Biochemist: A methionine on one of the target's strands sits amid the site, with lysines nearby and a helix alongside. The target is a PTS EIIB type-1 domain-containing protein from Ureaplasma, possibly just one domain of it, and the binder is an 87-residue helical minibinder.

Target: MKNWKIILLYIVTFSIAYWVMRKKAKQQAQIKNDNLIVSKKLPFSVDNFYAAVGSIFNIKETTSTLNTLKITLNDPSLFNQDQVIGLGAKGVMKNNSTFSIVFGDFATTLKDVINQDLANQNN

Starting binder: SPDEFANILQFLMQLAASGYDDKEEVYETLKDMFGLTKNSEIYDGLKEAVEELAKIAEKVTDEELKKFVNNLYNLVKGIVDLVEKEQ

Structure prediction before any mutation:
């Protein structure tokens, strides 16, 4: 039983090493923020974020730190980690219905845009 | 639990692969989401990971993989040190 932590470490380390090596083959085919006037400093349309988490209706609440967006979803199974990473997330962590997403310096701007959109939805 | 530890390791590995190194923000995130303390199973697992990553780093010859392992080691050790300093 106590060896499961070490076994998990090796399994995850080998998986990530394989993934890092595949990433050297590189695809930076980046979808950039096309034209959403409301999105000032986001590298993507916020609608792409809503698609990655299901919809804006799936977002219960969101907060942020300097670099990290914390988001709670009504249905966490709709969270698409690959899409969130594709939007520029440097790391994603889940606990139950809550996700911490390290985006970097636009995390606060994204939180503000989401909260504004949520406020508009509730009207 | 094993699922929580696996999720934390995957998160730390993503950050290491990205070169993200703000250890204090990561530590605060782990405290907020999982209640990381000296008495937690997660802390025990992270301490074990530090030792295993050091061994792996000595054995890896590929320079890119060695850089990744060293980045992960520094991140995990930084978190362990912050737990010990603040608690």
């Amino acid at each position: 039983m106590k060896n499961w932590k070490i076994i998990l470490l090796y399994i995850v380390t080998f998986s990530i090493a394989y993934w890092v090596m595949r990433k050297k083959a590189k695809q930076q085919a980046q979808i950039k923020n096309d034209n959403l006037i409301v999105s000032k400093k986001l590298p993507f349309s916020v609608d792409n974020f809503y698609a990655a988490v299901g919809s804006i209706f799936n977002i219960k609440e969101t907060t942020s730190t300097l670099n990290t967006l914390k988001i709670t979803l009504n249905d966490p199974s709709l969270f698409n980690q690959d899409q969130v990473i594709g939007l520029g997330a440097k790391g994603v962590m889940k606990n139950n219905s809550t996700f911490s997403i390290v985006f970097g310096d636009f995390a606060t701007t994204l939180k503000d845009v989401i909260n504004q959109d949520l406020a508009n939805q509730n009207n | 639990s094993p699922d929580e530890f696996a999720n934390i390791l995957q998160f730390l590995m993503q950050l290491a692969a990205s070169g993200y190194d703000d250890k204090e923000e990561v530590y605060e995130t782990l405290k907020d989401m999982f209640g990381l303390t000296k008495n937690s199973e997660i802390y025990d697992g992270l301490k074990e990971a530090v030792e295993e990553l050091a061994k792996i780093a000595e054995k890896v010859t590929d320079e890119e993989l060695k850089k990744f392992v060293n980045n992960l080691y520094n991140l995990v050790k930084g978190i362990v040190d912050l737990v010990e300093k603040e608690q």

Structural biologist: That methionine is the target's Met93. Every structure here is modelled, and every effect on binding is computed from those models rather than measured.

Biochemist: Take D21N+E48G. The binder's Asp21 has no stable contact, and its Glu48 grazes the target's Lys5 and Ile6. Is this variant likely to be stickier?

Structural biologist: No, likely unchanged, so the starting design remains the current lead. Neither new residue engages the target. The pose shifts and the binder's Pro2 and Phe5 leave the target's Trp4, apparently at little cost.

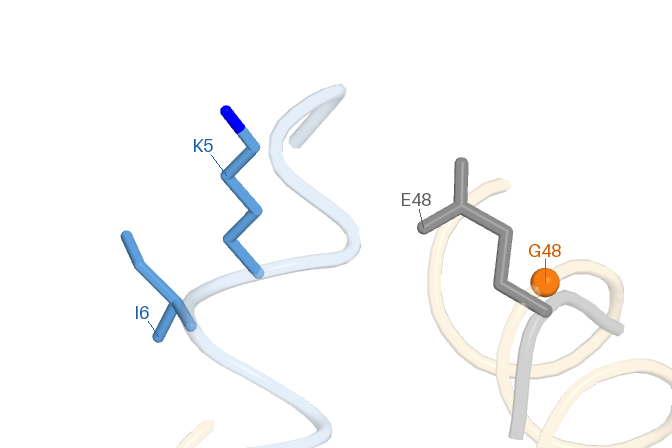
E48G beside the target's Lys5 and Ile6, with the old side chain gray, the new one orange and target residues blue. Only one of the repeated predictions is pictured each time, with dashes for its possible hydrogen bonds; the text goes by what most predictions agree on, which may be fewer bonds.

Biochemist: The binder's Glu25 hydrogen-bonds to the target's Thr65, Asn67 and Thr68. Does E25K+E48S, which also replaces the lightly engaged Glu48, make a better binder?

Structural biologist: No, a far worse one in the prediction, with no reliable placement on the target. Since losing Glu48 was just tolerated, I suspect Lys25, which cannot accept hydrogen bonds as a carboxylate does.

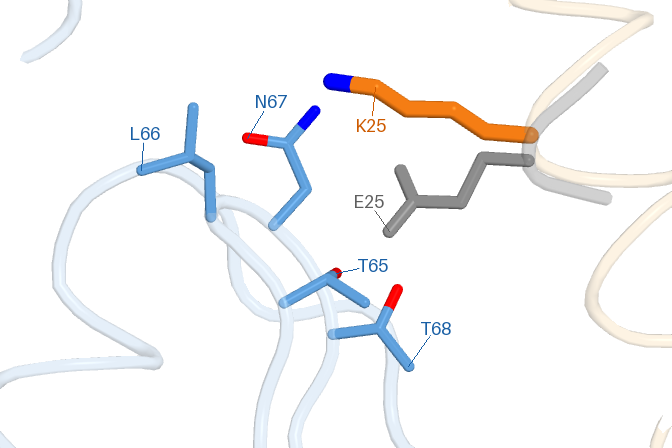
E25K with the target's Thr65, Asn67 and Thr68.

Biochemist: In F34M+G45F, the binder's Phe34 starts against the target's Met93 and Asn95, and Gly45 just brushes its Lys5. Weaker or stronger?

Structural biologist: Stronger, the model suggests, and this becomes the current lead. Met34 keeps the same partners, Phe45 rests against Lys5, and the binder's Leu9 gains the target's Val12. Added nonpolar contact may help, though I cannot separate the changes.

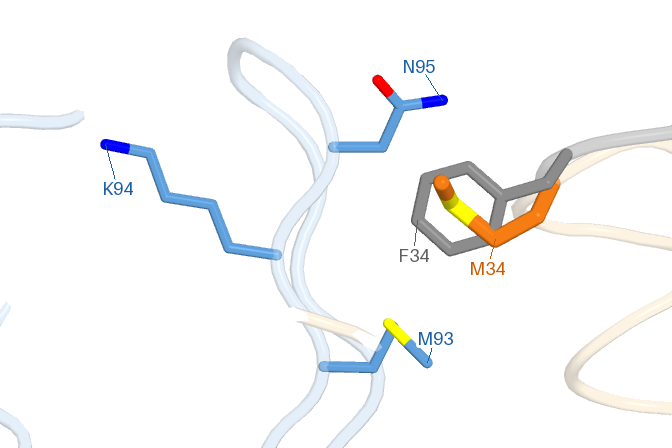
F34M with the target's Met93, Lys94 and Asn95.

Biochemist: The binder's Thr29 skims the target's Thr68 and Ser100, while Glu48 now grazes its Met1 and Lys2. What's T29I+E48G likely to do to binding?

Structural biologist: It is predicted to enhance it, and both changes carry forward. Ile29 nestles against the target's Thr68 and Met93, although the binder's Tyr20 loses its hydrogen bond to the target's Asn67. Gly48 makes no steady contact, so I lean toward the isoleucine's larger nonpolar surface as the explanation.

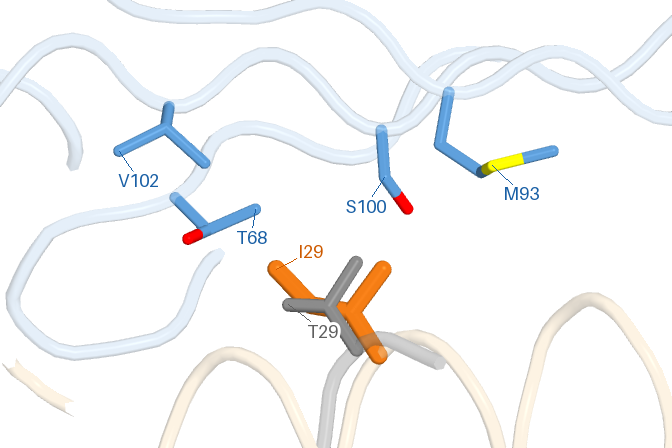
T29I among the target's Thr68, Met93, Ser100 and Val102.

Biochemist: The binder's Leu15 lies against the target's Lys90, Gly91 and Val102, and Asp22 brushes its Asn67. Is L15I+D22Q likely to be stickier?

Structural biologist: No, likely about the same, so the current lead stays. In a shifted pose, Ile15 keeps Lys90 and Val102 and forms a backbone hydrogen bond with Lys90, while Gln22 is free. The binder's Tyr20 regains its hydrogen bond as Ser18 loses one, perhaps an even trade.

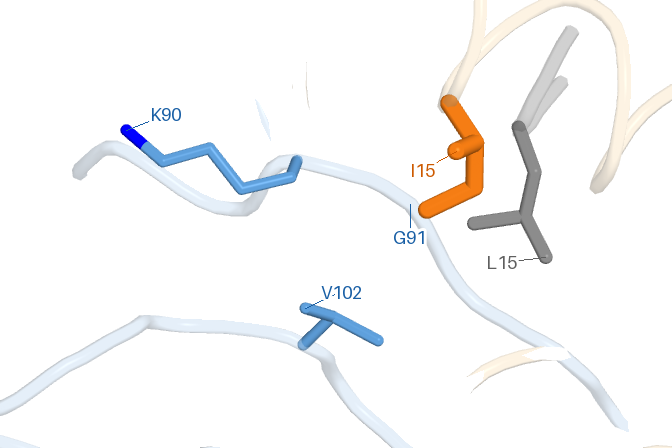
L15I with the target's Lys90, Gly91 and Val102.

Biochemist: The binder's Ala17 touches the target's Tyr18, and Ile29 sits against its Thr68 and Met93. Does A17E+I29Y improve the binder?

Structural biologist: No, it is predicted to be much worse, and the model cannot settle on a pose. Tyrosine may be too bulky there, or glutamate may put a charge where a methyl group fitted.

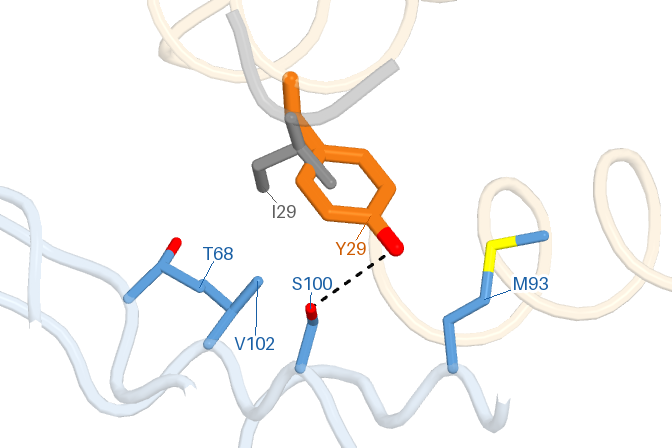
I29Y with the target's Thr68, Met93, Ser100 and Val102.

Biochemist: F5Y+I29L replaces that same isoleucine, along with the binder's Phe5, which now has no stable contact. A weaker or stronger partner?

Structural biologist: Weaker, by prediction. Tyr5 reaches the target's Trp4, but Leu29 retains only Thr68, and the binder's Ile8 also leaves the target's Met93. Isoleucine's branching near the backbone may cover that methionine better.

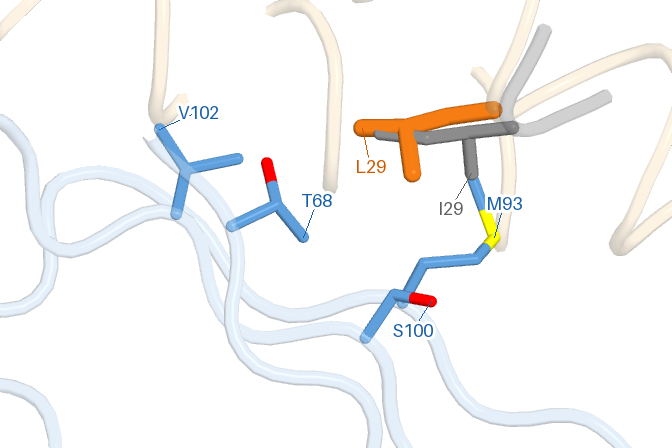
I29L with the target's Thr68, Met93, Ser100 and Val102.

Biochemist: The binder's Met33 lies along the target's Met93 to Asn95 and Thr98 to Ser100, its backbone hydrogen-bonded to Asn95. What's I29L+M33L likely to do?

Structural biologist: It is expected to diminish binding sharply. Leu29 again misses Met93, Leu33 only skims the surface, and the binder's Asp32 loses its salt bridge to the target's Lys70. The drop exceeds that of the previous Leu29 variant, suggesting that methionine's long, flexible chain fits where a forked leucine cannot.

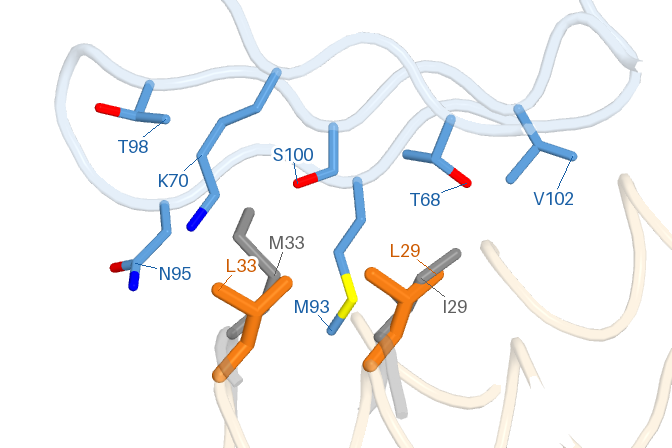
M33L and I29L with the target's Thr68, Lys70, Met93, Asn95 and Ser100.

Biochemist: The binder's Leu53 grazes the target's Ile11, and Leu65 leans on its Trp19. Is L53M+L65P likely to be stickier?

Structural biologist: No, likely unchanged. Met53 has no steady contact, and Pro65 just brushes the target's Met21. Proline often disrupts helices, so the tolerance suggests this edge contributes little.

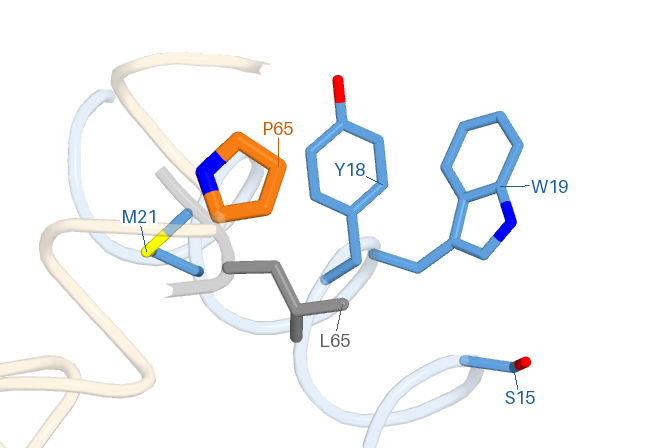
L65P near the target's Ser15, Tyr18, Trp19 and Met21.

Biochemist: The binder's Phe11 covers the target's Gly91, Val92, Met93 and Val102, and Phe45 now touches its Ile7. Does F11L+F45A make a better binder?

Structural biologist: No, a far worse one, as modelled. The pose moves, Leu11 falls short of Val102, and Ala45 loses contact. Either missing ring could be responsible.

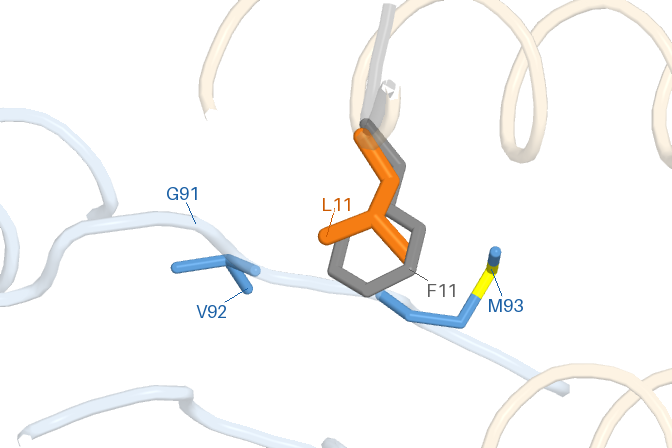
F11L with the target's Gly91, Val92 and Met93, the old binder laid onto the new pose.

Biochemist: The binder's Ser18 touches the target's Lys90 and hydrogen-bonds to its backbone, while Glu52 grazes the target's Trp4. Is S18N+E52V weaker or stronger?

Structural biologist: Apparently neither, in the model. Asn18 preserves both interactions, so another small polar side chain seems to serve. Val52 makes no lasting contact.

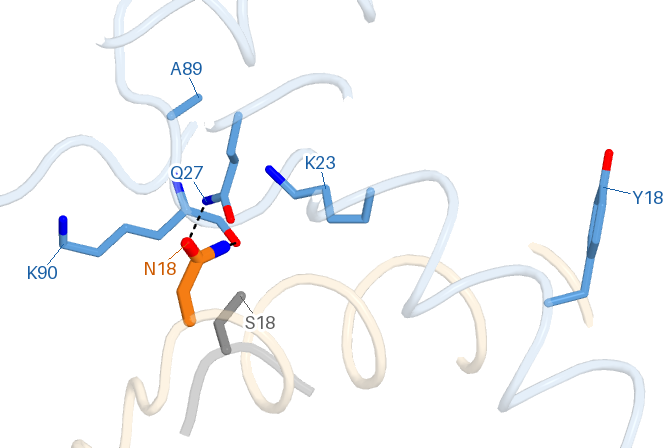
S18N with the target's Tyr18, Ala89 and Lys90.

Biochemist: F11L+L65D replaces the binder's Phe11 on the strands and its Leu65 beside the target's Trp19. What's the likely effect?

Structural biologist: It is predicted to diminish binding greatly. Leu11 again misses the target's Val102, and Asp65 is disengaged. Position 65 tolerated proline, which points toward Phe11, although the new charge could also hurt.

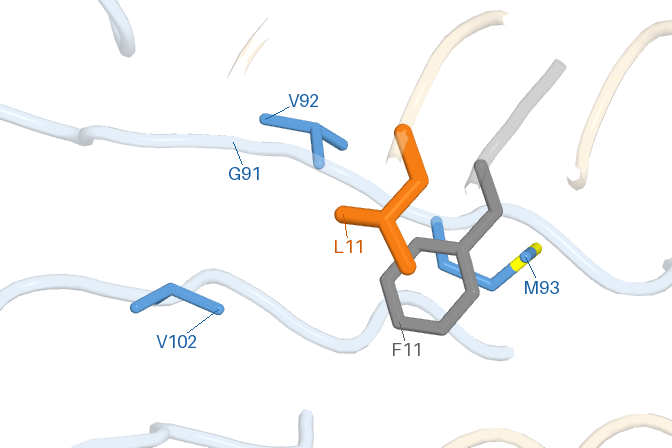
F11L with the target's Gly91, Val92, Met93 and Val102.

Biochemist: F11Y+E64A adds a hydroxyl to that ring and trims the binder's Glu64, which brushes the target's Trp19. Likely stickier?

Structural biologist: No, likely less sticky. Tyr11 keeps the phenylalanine's partners and Ala64 meets Trp19, but the binder's Ile8 and Ile29 both lose the target's Met93. The hydroxyl may disturb that nonpolar cluster.

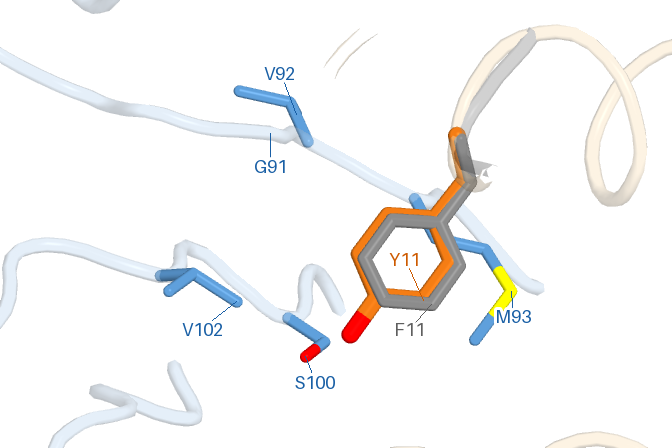
F11Y with the target's Gly91, Val92, Met93 and Val102.

Biochemist: The binder's Met13 rests on the target's Ile11 and Phe14, and Ser18 bonds to the backbone of its Lys90. Does M13D+S18V make a better binder?

Structural biologist: No, a worse one is predicted. Asp13 trades its nonpolar partners for a hydrogen bond to the target's Ser15. Val18 still touches Lys90 but has no side-chain donor, and the binder's Met33 loses part of its footprint. Either change might explain it.

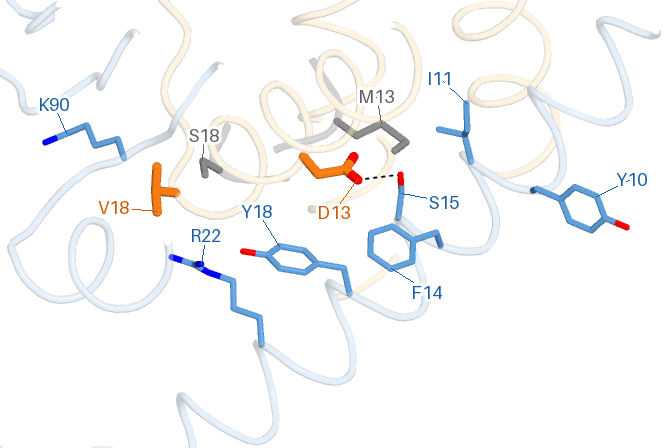
M13D and S18V with the target's Ile11, Phe14, Ser15 and Lys90.

Biochemist: The binder's Tyr20 lies against the target's Lys90 and Val102, and Asp32 pairs with its Lys70. Is Y20L+D32P a weaker or stronger partner?

Structural biologist: Far weaker, the prediction says. Leu20 hardly reaches those residues, the salt bridge is gone, and the binder's Met33 loses its backbone hydrogen bond to the target's Asn95. Proline may distort the second helix, though the lost ring could matter too.

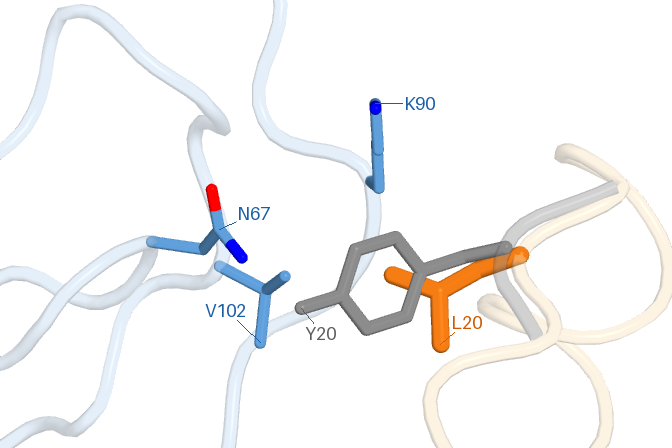
Y20L with the target's Asn67, Lys90 and Val102.

Biochemist: Neither Asp3 nor Ala49 of the binder now contacts the target steadily. What's D3E+A49L likely to do?

Structural biologist: It is expected to enhance binding, making this the current lead. Glu3 stays free, while Leu49 reaches the target's Leu8. The longer nonpolar side chain plausibly fills a gap against that helix, though it is not tested alone.

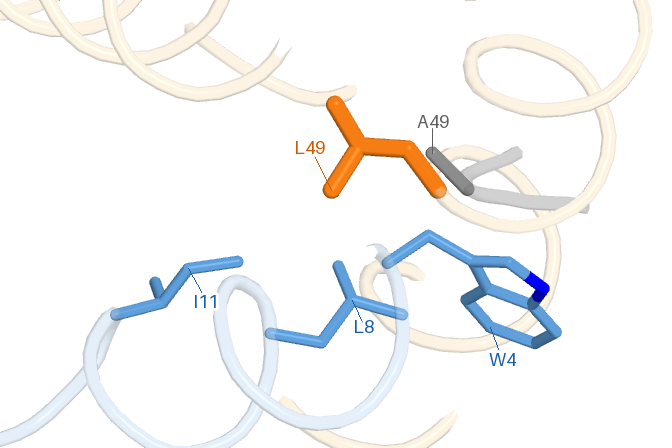
A49L with the target's Trp4, Leu8 and Ile11.

Biochemist: The binder's Phe11 still spans the strands, and Phe45 now rests on the target's Trp4. Is F11L+F45W likely to be stickier?

Structural biologist: No, likely far less sticky. Trp45 finds no stable partner, Leu11 misses the target's Val102, and the binder's Leu15 loses the target's Gly91 and its backbone bond with Lys90. Every Leu11 variant falls steeply whatever accompanies it, which implicates the lost phenylalanine.

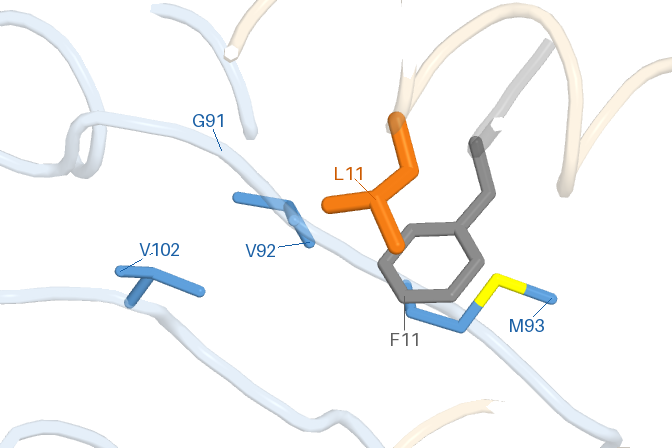
F11L against the target's Gly91, Val92, Met93 and Val102.

Biochemist: The binder's Leu9 touches the target's Ile11. Its Gln14 meets the target's Ile85 and Gly91 and hydrogen-bonds to the Val92 backbone. Does L9N+Q14H make a better binder?

Structural biologist: No, a worse one, as computed. Asn9 only grazes Ile11. His14 keeps Ile85 but bonds to the target's Tyr18 instead, and the binder's Ser18 loses its backbone partner. Both the lost nonpolar contact and the looser hold on the strand may contribute.

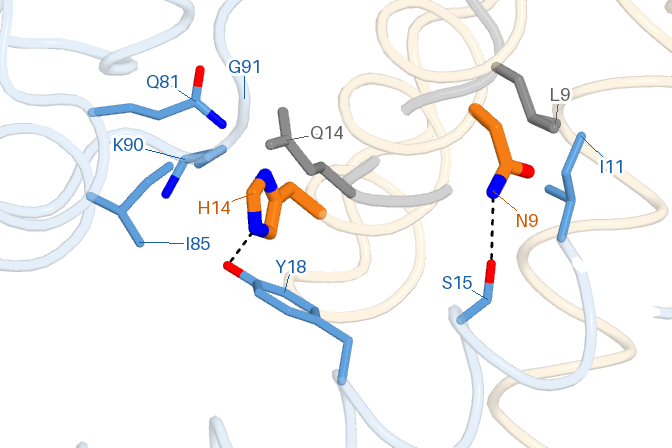
Q14H and L9N with the target's Ile11, Tyr18, Ile85 and Gly91.

Biochemist: The binder's Tyr27 and Lys38 have no steady target contacts. Is Y27F+K38P weaker or stronger?

Structural biologist: Neither, it appears from the model. Both new residues also stay clear of the target, which probably explains the tolerance.

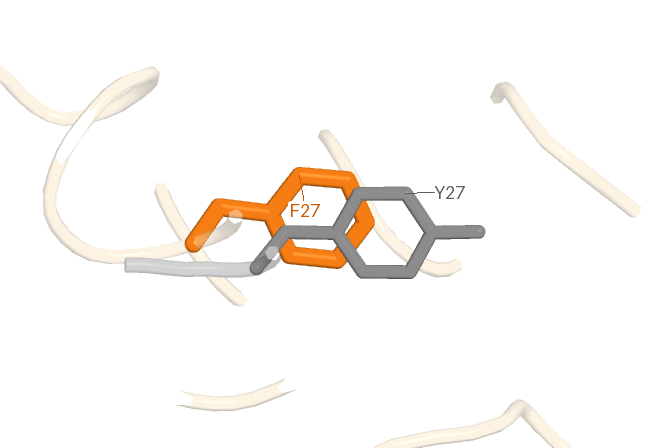
Y27F, with no target residue close enough to be drawn.

Biochemist: Which design comes out best overall?

Structural biologist: The one carrying D3E+T29I+F34M+G45F+E48G+A49L. It is predicted to bind far better than the start, with a confidently modelled interface.

Final binder: SPEEFANILQFLMQLAASGYDDKEEVYEILKDMMGLTKNSEIYDFLKGLVEELAKIAEKVTDEELKKFVNNLYNLVKGIVDLVEKEQ

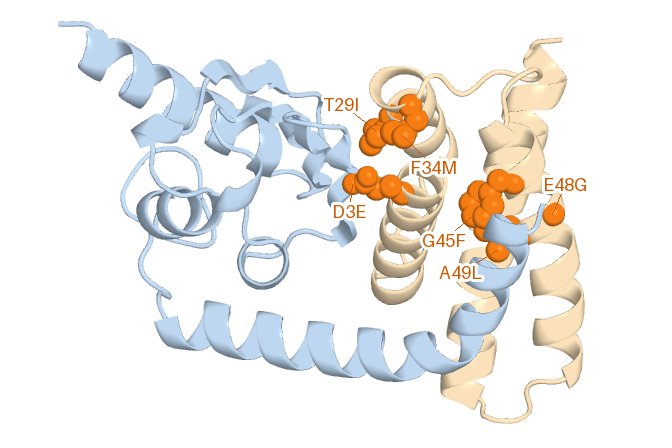
The whole final complex, with the target pale blue, the binder pale orange and side chains that differ from the start as orange spheres.

Biochemist: So what does this target want from a binder?

Structural biologist: The predictions favor nonpolar cover around the target's Met93 and Val102, with phenylalanine at binder position 11, isoleucine at 29 and methionine at 33, supported by Ile8, Met34, Tyr20 and leucine or isoleucine at 15. Around that core they favor polar anchors: the binder's Glu25 at the target's Thr65 to Thr68 turn, Asp32 opposite the target's Lys70, and Gln14 plus serine or asparagine at 18 along the target's strand backbone. On the target's first helix, they favor nonpolar contacts from the binder's Leu9, Phe45 and Leu49.

Because the changes come in pairs, individual blame is an inference. Still, the predictions argue against leucine or tyrosine at binder positions 11 and 29, leucine at 20 or 33, lysine at 25, proline at 32, and polar replacements at 9 or 13. Binder positions away from the target, such as 21, 27 and 38, appear more forgiving.